An arginine stood out on this target, sitting in a loop beside a second arginine and offering a binder both a positive charge and a long hydrocarbon stem to lean against. It belonged to a histone acetyltransferase Rv0428c-like SH3 domain-containing protein from Micrococcales, and the site around it took in several strands, their loops and a proline-rich tail.

The target had this sequence: MSDARANALQIGTRVTVRHRIDDDSHSLTDALGEVVALDDAAVMVRTRRGDVRISLAAVVAVRQVPPAPPRRAPRQPPQP

We began with this helical minibinder of 81 residues: SLERAFDRLVERLERLIERAARRGLAEIYEELVDIFEEVPALEVDRLRARGASGERRALVAAYLDAFTARVDEVLDELERR

Backbone model:
Amino acid sequence: MSDARANALQIGTRVTVRHRIDDDSHSLTDALGEVVALDDAAVMVRTRRGDVRISLAAVVAVRQVPPAPPRRAPRQPPQP
Amino acid sequence: SLERAFDRLVERLERLIERAARRGLAEIYEELVDIFEEVPALEVDRLRARGASGERRALVAAYLDAFTARVDEVLDELERR
Repeated sequence: MSDARANALQIGTRVTVRHRIDDDSHSLTDALGEVVALDDAAVMVRTRRGDVRISLAAVVAVRQVPPAPPRRAPRQPPQP
Repeated sequence: SLERAFDRLVERLERLIERAARRGLAEIYEELVDIFEEVPALEVDRLRARGASGERRALVAAYLDAFTARVDEVLDELERR
């Protein structure tokens, strides 16, 4: 059991999750999004393509990603 | 290999997303996220190619090259900012 994975998976954090997607070939893929639900069995990651439920047993790696930065106000236009 | 190339692409995108966030570059951040969101479809195409002809594998490699070029263009923009 990896404490680093548990620390990275917290509701409200933005993460990448590398996980198995195929029981018979150990195929891996990645999901990027916000953790919106988490329990003892699975994490729900909200991606642009929808919510992805990922079994914790299938997780290979988790990394935190900083949230989208706020849009800054544009530079003031030059004053005439 | 394709597997290593996919790993490098994902790792590079993660680093660039982090850099764009730290520098407050919202538009670049969102472009990198857009690119990342296309990676799972490319990974599915790679899986479909594993038992296939060399021609299908070459097609997947060409798609990966195109995605890498997109990432290179965004990196150039990030470094100009």

Every structure and outcome here was computed, with no affinity measurements behind them. Each mutant was made from the best design so far, the baseline, and compared with it. Substitutions always refer to the binder.

The first mutant, A26G, came out behind in the prediction. The binder's A26, on helix 2, had rested against the target's R71, whereas glycine only grazed the target's P69. Losing the methyl group probably cost a small contact, and glycine also tends to loosen a helix.

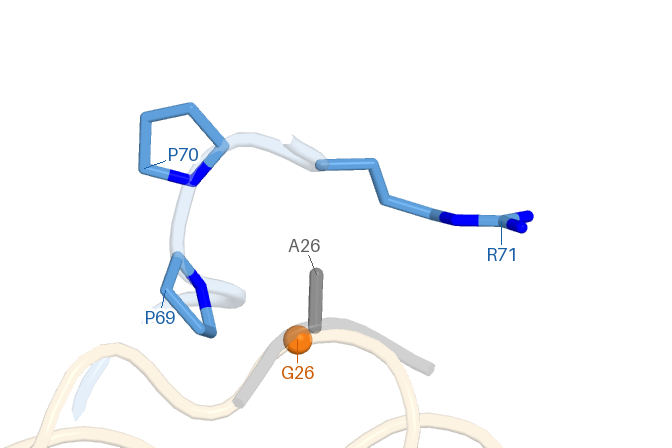
A26G near the target's P69, P70 and R71, with the old side chain in gray, the new one in orange and target residues in blue. Only one of the repeated predictions is pictured each time, with dashes for its possible hydrogen bonds; only those that persist from model to model count as bonds in the text.

With V33K, predicted affinity fell sharply. This valine, midway along helix 2, had nestled against the target's L32 and R48, the arginine we started with. The lysine mutant could not be placed reliably, plausibly because it brought a positive charge to a greasy spot beside another positive charge.

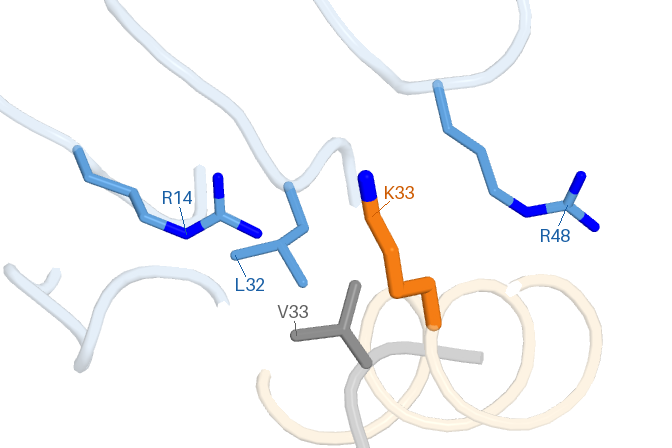
V33K overlaid on the baseline, with the target's R14, L32 and R48.

E27Q was predicted to impair binding. The glutamate on helix 2 had formed a salt bridge with the target's R71, and the neutral amide found no lasting partner. A backbone hydrogen bond between the binder's E37 and the target's R49 also went. Since the two side chains are similar in size, charge was the likely difference.

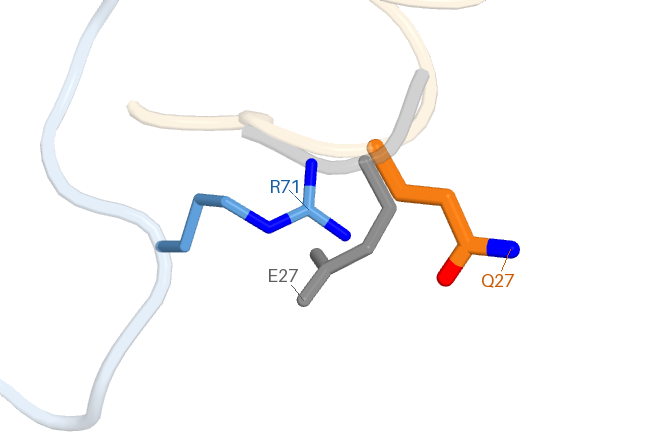
E27Q beside the target's R71.

For L47Y, predicted affinity was higher. Near the end of helix 2, leucine had leaned on the target's S27. Tyrosine kept that contact, reached the target's I21 and hydrogen-bonded to its D22, while the binder's A26 picked up the target's P69. A ring tipped with a hydroxyl seemed to suit this partly greasy, partly polar loop, and Y47 entered the baseline.

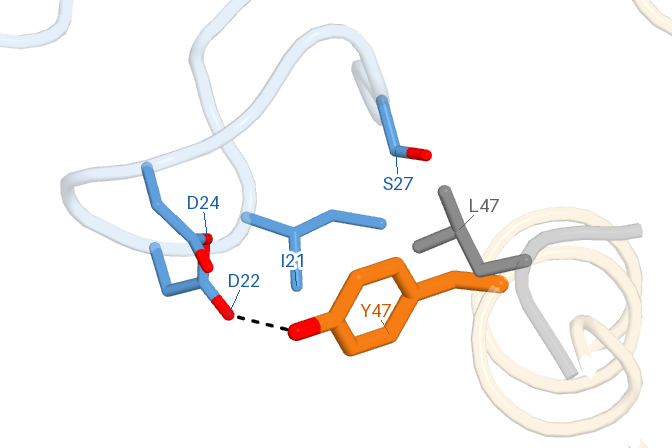
L47Y among the target's I21, D22, D24 and S27.

E3Q+A20L+E30A+V44F came out far behind in the prediction, with no trustworthy arrangement of the complex. The binder's E3, A20 and V44 had only brushed the target, but its E30 had made a salt bridge with the target's R48. That loss was a natural suspect, although the larger leucine and phenylalanine could also have interfered.

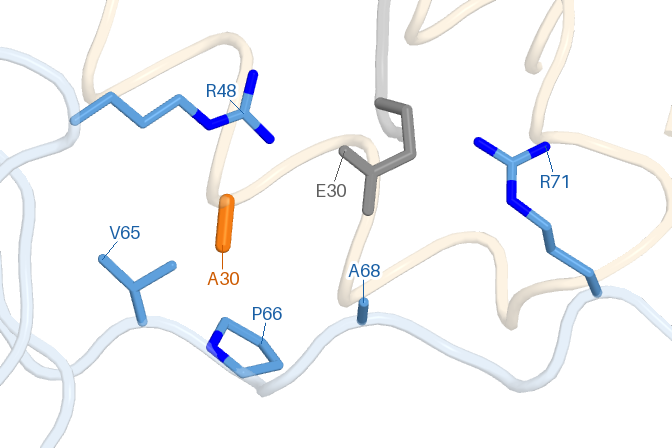
E30A overlaid on the baseline, with the target's R48, V65, P66, A68 and R71.

P40T was predicted to stabilize the complex, and it was kept. Both residues lay against the target's D30, but replacing a proline within helix 2 may have let the helix settle differently. The binder's E37 gained a salt bridge to the target's R49, and its V44 met the target's T29. In exchange, the binder's D7 lost its bridge to the target's R18, and its E43 lost a hydrogen bond to the target's D30 backbone.

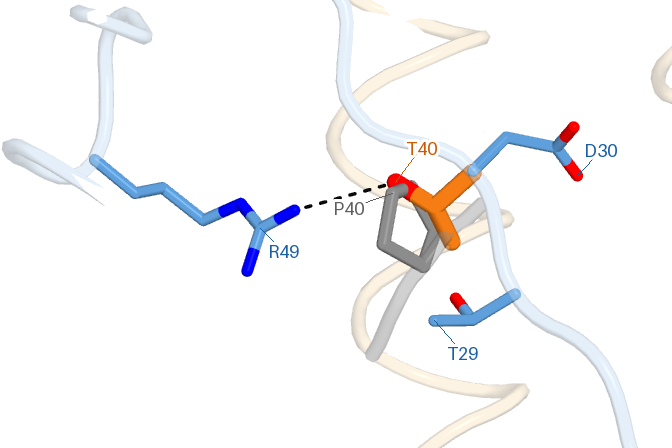
P40T with the target's T29, D30 and R49.

Predicted affinity dropped steeply with Y29V. This tyrosine on helix 2 had hydrogen-bonded to the target's R14 and to the backbone of its P66 and A68, while lying along its P67, A68 and P69. Valine, short and without a hydroxyl, held none of these. The binder shifted, and its E30 traded the target's R48 for R14, suggesting that the tyrosine had anchored the whole pose.

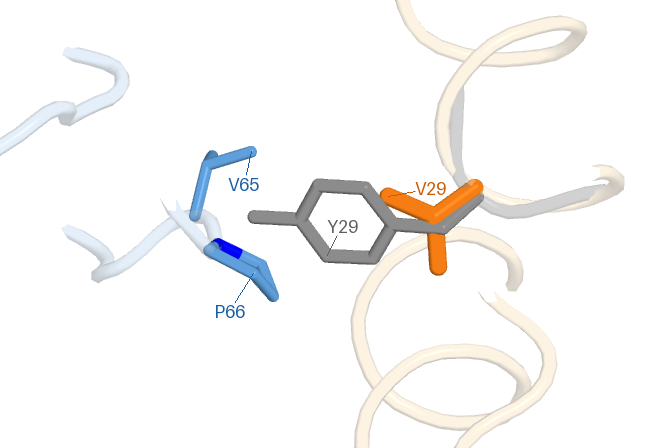
Y29V near the target's V65 and P66, with the old binder overlaid on the mutant.

E11D+E18Y+G24W+Y29M was predicted to destabilize the complex severely, and no dependable pose emerged. On helix 1, the binder's E11 and E18 had formed salt bridges with the target's R18 and R63, respectively, while its loop residue G24 had skimmed the target's P69. Methionine could not supply the tyrosine's hydroxyl, which fitted the Y29V result, but any of the substitutions might have contributed.

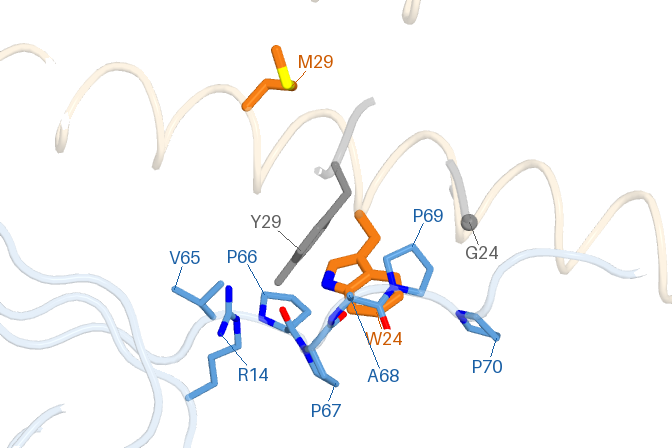
Y29M and G24W overlaid on the baseline, along the target's R14 and V65 through P70.

E37T alone left predicted affinity much lower. The glutamate on helix 2 had stretched along the target's R48 to pair with its R49. With threonine, the binder's position became uncertain, presumably because a short, neutral side chain offered neither the reach nor the charge for those arginines.

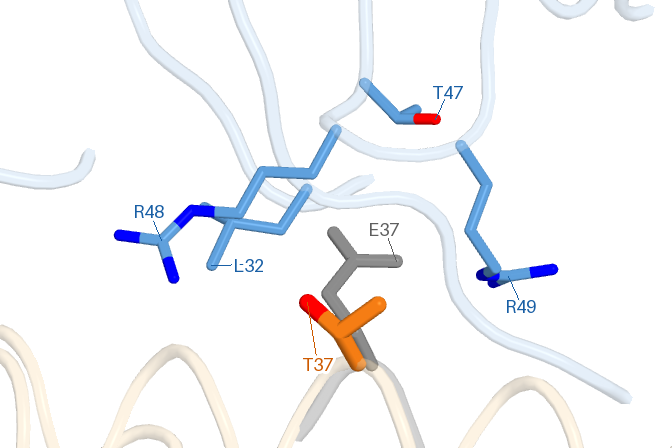
E37T overlaid on the baseline, with the target's L32, T47, R48 and R49.

E3K+L25S+V33T+Y47I was predicted to impair binding greatly. Threonine at 33 kept the target's R48 but lost its L32, and isoleucine at 47 lost the loop from I21 to S27 that tyrosine had held. The new residues at 3 and 25 made no consistent contact either. The binder moved, and its V10 and E14 left the target's D30 and T16, with no single substitution clearly responsible.

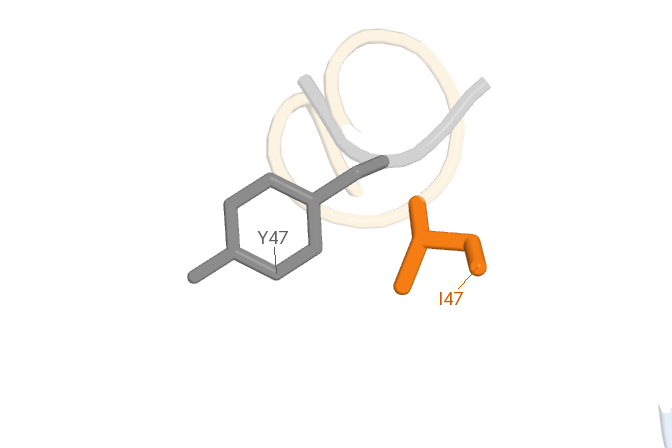
Y47I with the old binder overlaid on the mutant and no target residues drawn.

V10I+E14V+E27D came out ahead in the prediction and became the baseline. On helix 1, isoleucine kept the valine's contact with the target's D30. The binder's E14 had hydrogen-bonded to the target's T16 but sat close to the like charge of D30; valine removed that pairing and lay against the target's R63. Position 27, by now out of regular contact, stayed acidic. The binder's D7 regained its bridge to the target's R18 and its F36 reached the target's A31, though its E37 lost the R49 bridge. Relief of repulsion was a plausible cause, but was never isolated.

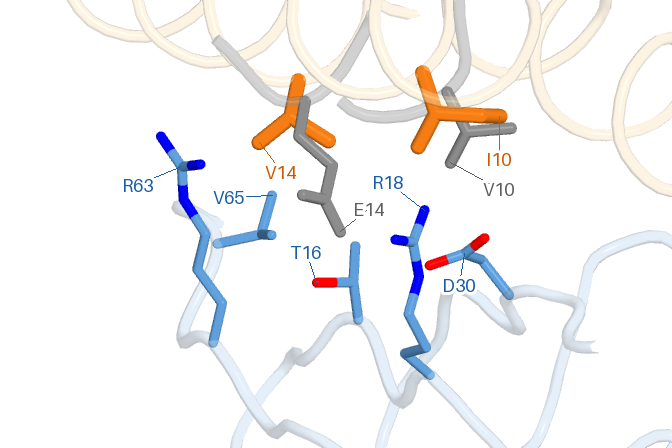
E14V and V10I facing the target's T16, R18, D30, R63 and V65.

With E18L+E37F+E43D+V44A, predicted affinity fell a long way and the pose changed. Leucine at 18 gave up the salt bridge to the target's R63, the shorter aspartate at 43 lost the hydrogen bond to its T29, and alanine at 44 no longer reached T29. Phenylalanine at 37 spread over the target's L32, T47, R48 and R49, yet this broader contact evidently could not make up for the rest.

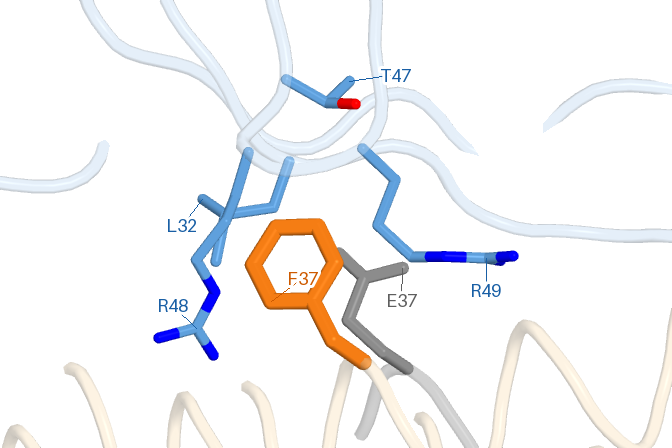
E37F against the target's L32, T47, R48 and R49.

Predicted affinity rose with A5R+D7I+E43Q+A61Q, and all were carried forward. Glutamine at 43 kept the hydrogen bond to the target's T29, added one to its L28 backbone and removed a negative charge near its D30. Isoleucine at 7 surrendered the bridge to the target's R18, but the binder's E11 took it over. The binder's V14 also met the target's T16, and its E37 recovered the R49 bridge. Positions 5 and 61 stayed off the interface. Glutamine offered the clearest chemical explanation, though the credit belonged to the group.

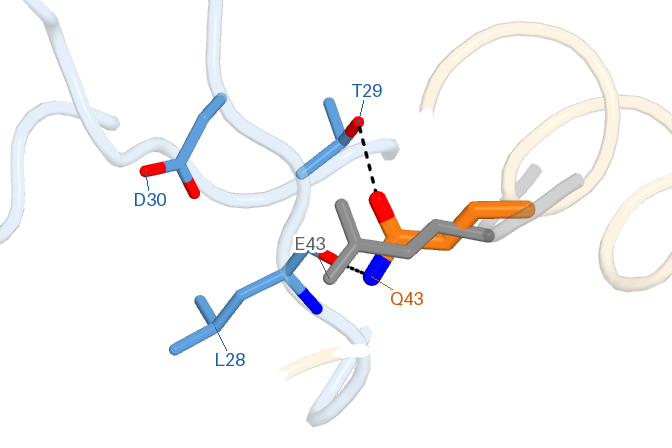
E43Q with the target's L28, T29 and D30.

R48Y, at the binder's own position 48, left predicted affinity about the same. The arginine on helix 2 had had no regular partner. Tyrosine reached the target's I21, while the binder's V14 lost the target's T16. The added contact brought no net benefit, and the baseline stood.

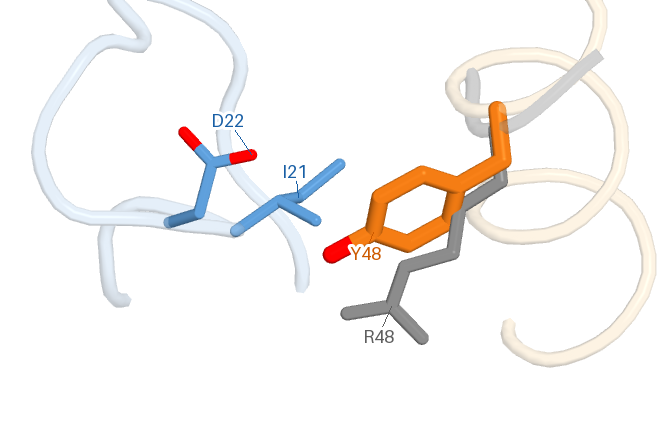
The binder's R48Y near the target's I21 and D22.

For E11Q+A21G+E30F+A41V, predicted affinity was far lower, and the binder found no convincing placement. Its E11 and E30 had bridged to the target's R18 and R48, its A21 had rested on the target's P66, and its A41 had just grazed the target's R49. Removing acids from an arginine-rich interface probably hurt, though their share could not be separated.

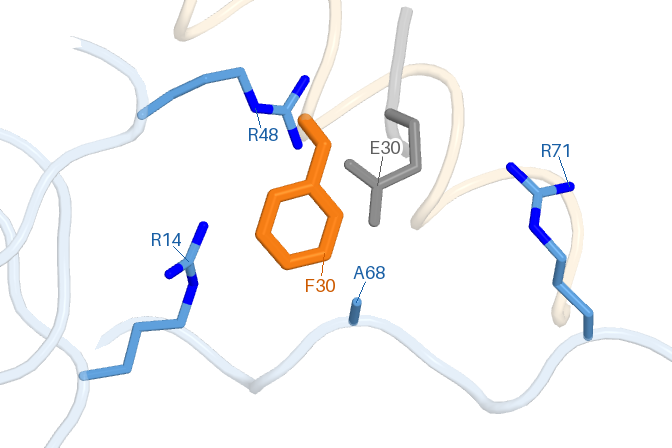
E30F overlaid on the baseline, with the target's R14, R48, A68 and R71.

Y47L, which restored the starting residue, was predicted to destabilize the complex. Leucine still touched the target's I21 and S27, but lost its S25 and D22, including the hydrogen bond. Exchanges in both directions now favored tyrosine, apparently for its reach and its hydroxyl.

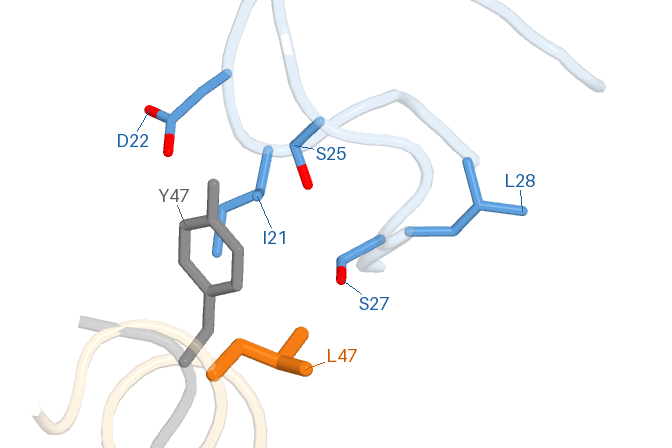
Y47L beside the target's I21, D22, S25, S27 and L28.

A20Y+F36L+Q43V came out well behind in the prediction. The binder's F36, on helix 2, had covered the target's D30, A31 and L32, whereas leucine held only L32. Valine at 43 could not make glutamine's hydrogen bonds to the target's L28 and T29, and tyrosine at 20 merely brushed the target's P69, as alanine had. The binder's E37 also lost its bridge to the target's R49. The losses at 36 and 43 both looked like plausible causes.

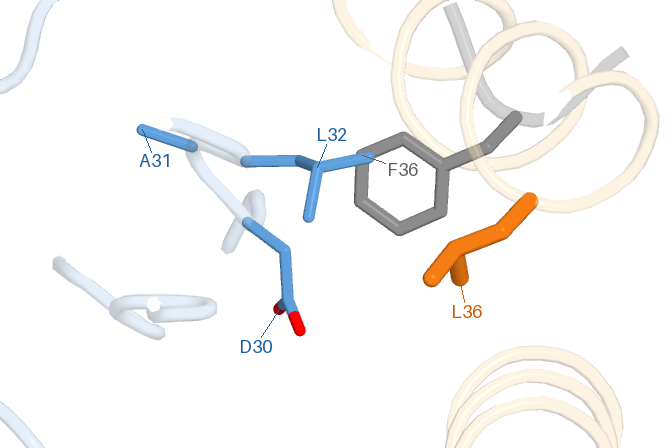
F36L over the target's D30, A31 and L32.

E11V+G24A+A41S was predicted to impair binding severely, leaving the pose unresolved. Valine could not replace the salt bridge from the binder's E11 to the target's R18. The binder's G24 and A41 had made only glancing contacts, although a loop glycine can matter for backbone shape. Every mutant that changed E11 had fared badly, but always with other substitutions present.

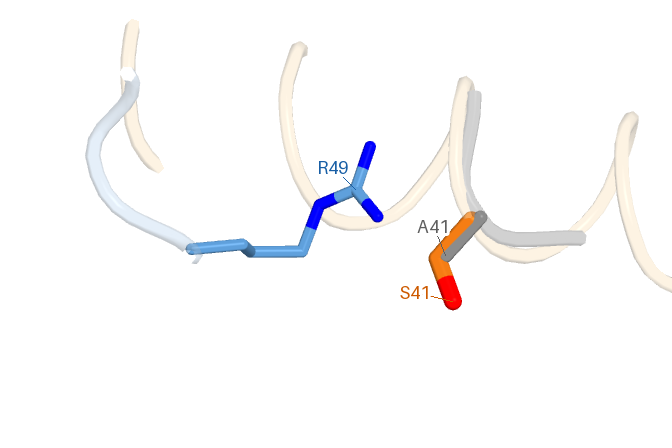
A41S overlaid on the baseline, near the target's R49.

A41W came out roughly level in the prediction and was not kept. Tryptophan lay against the target's R49, which alanine had scarcely reached, and the binder's V44 gained the target's I21. This spot on helix 2 had room for bulk, but the contacts did not explain why nothing was gained.

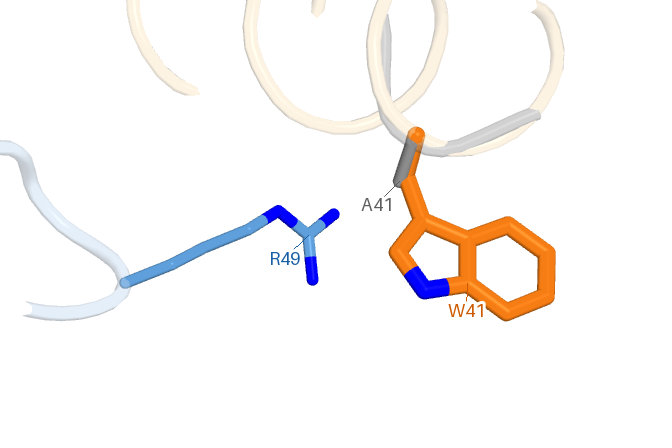
A41W beside the target's R49.

The best design was therefore the baseline that carried A5R+D7I+V10I+E14V+E27D+P40T+E43Q+L47Y+A61Q. Its predicted affinity was much higher than that of the start, and its interface was modelled with confidence.

Its sequence was: SLERRFIRLIERLVRLIERAARRGLADIYEELVDIFEEVTALQVDRYRARGASGERRALVQAYLDAFTARVDEVLDELERR

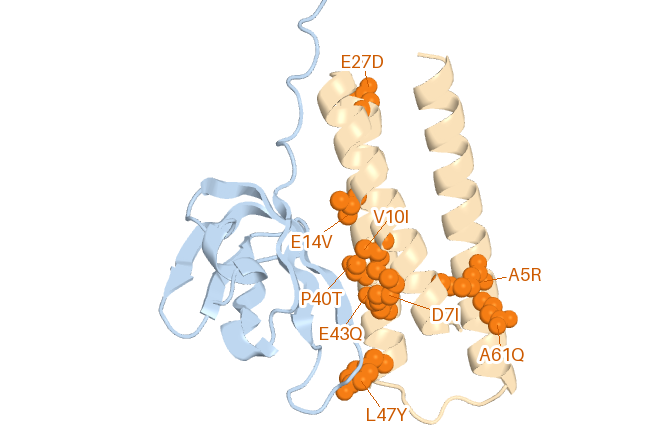
The whole final complex, with the target in pale blue, the binder in pale orange and side chains that differ from the start as orange spheres.

So what did this target want? The predictions favored an interface carried mainly by the binder's helix 2, with a tyrosine toward each end: Y29 against the target's R14 and proline-rich tail, and Y47 against its loop around D22. Between them, they favored a small hydrophobic residue at 33 against the target's L32, a long acid at 37 for its R48 and R49, and threonine over proline at 40. Near the target's R71, alanine at 26 was preferred to glycine, and an acid at 27 to an amide.

Other preferences rested on grouped substitutions or modelled contacts alone. They pointed to binder acids at 11 and 18 for the target's R18 and R63, and at 30 and 34 for its R48. Around the target's D30, they suggested uncharged residues: hydrophobic at 10 and 14, aromatic at 36, and a hydrogen-bonding glutamine at 43.

The predictions argued against replacing either tyrosine with an aliphatic residue, putting a positive charge at 33, or stripping away the acids that faced arginines. Extra aromatic bulk at the binder's 41 or 48 was tolerated, but brought no predicted gain.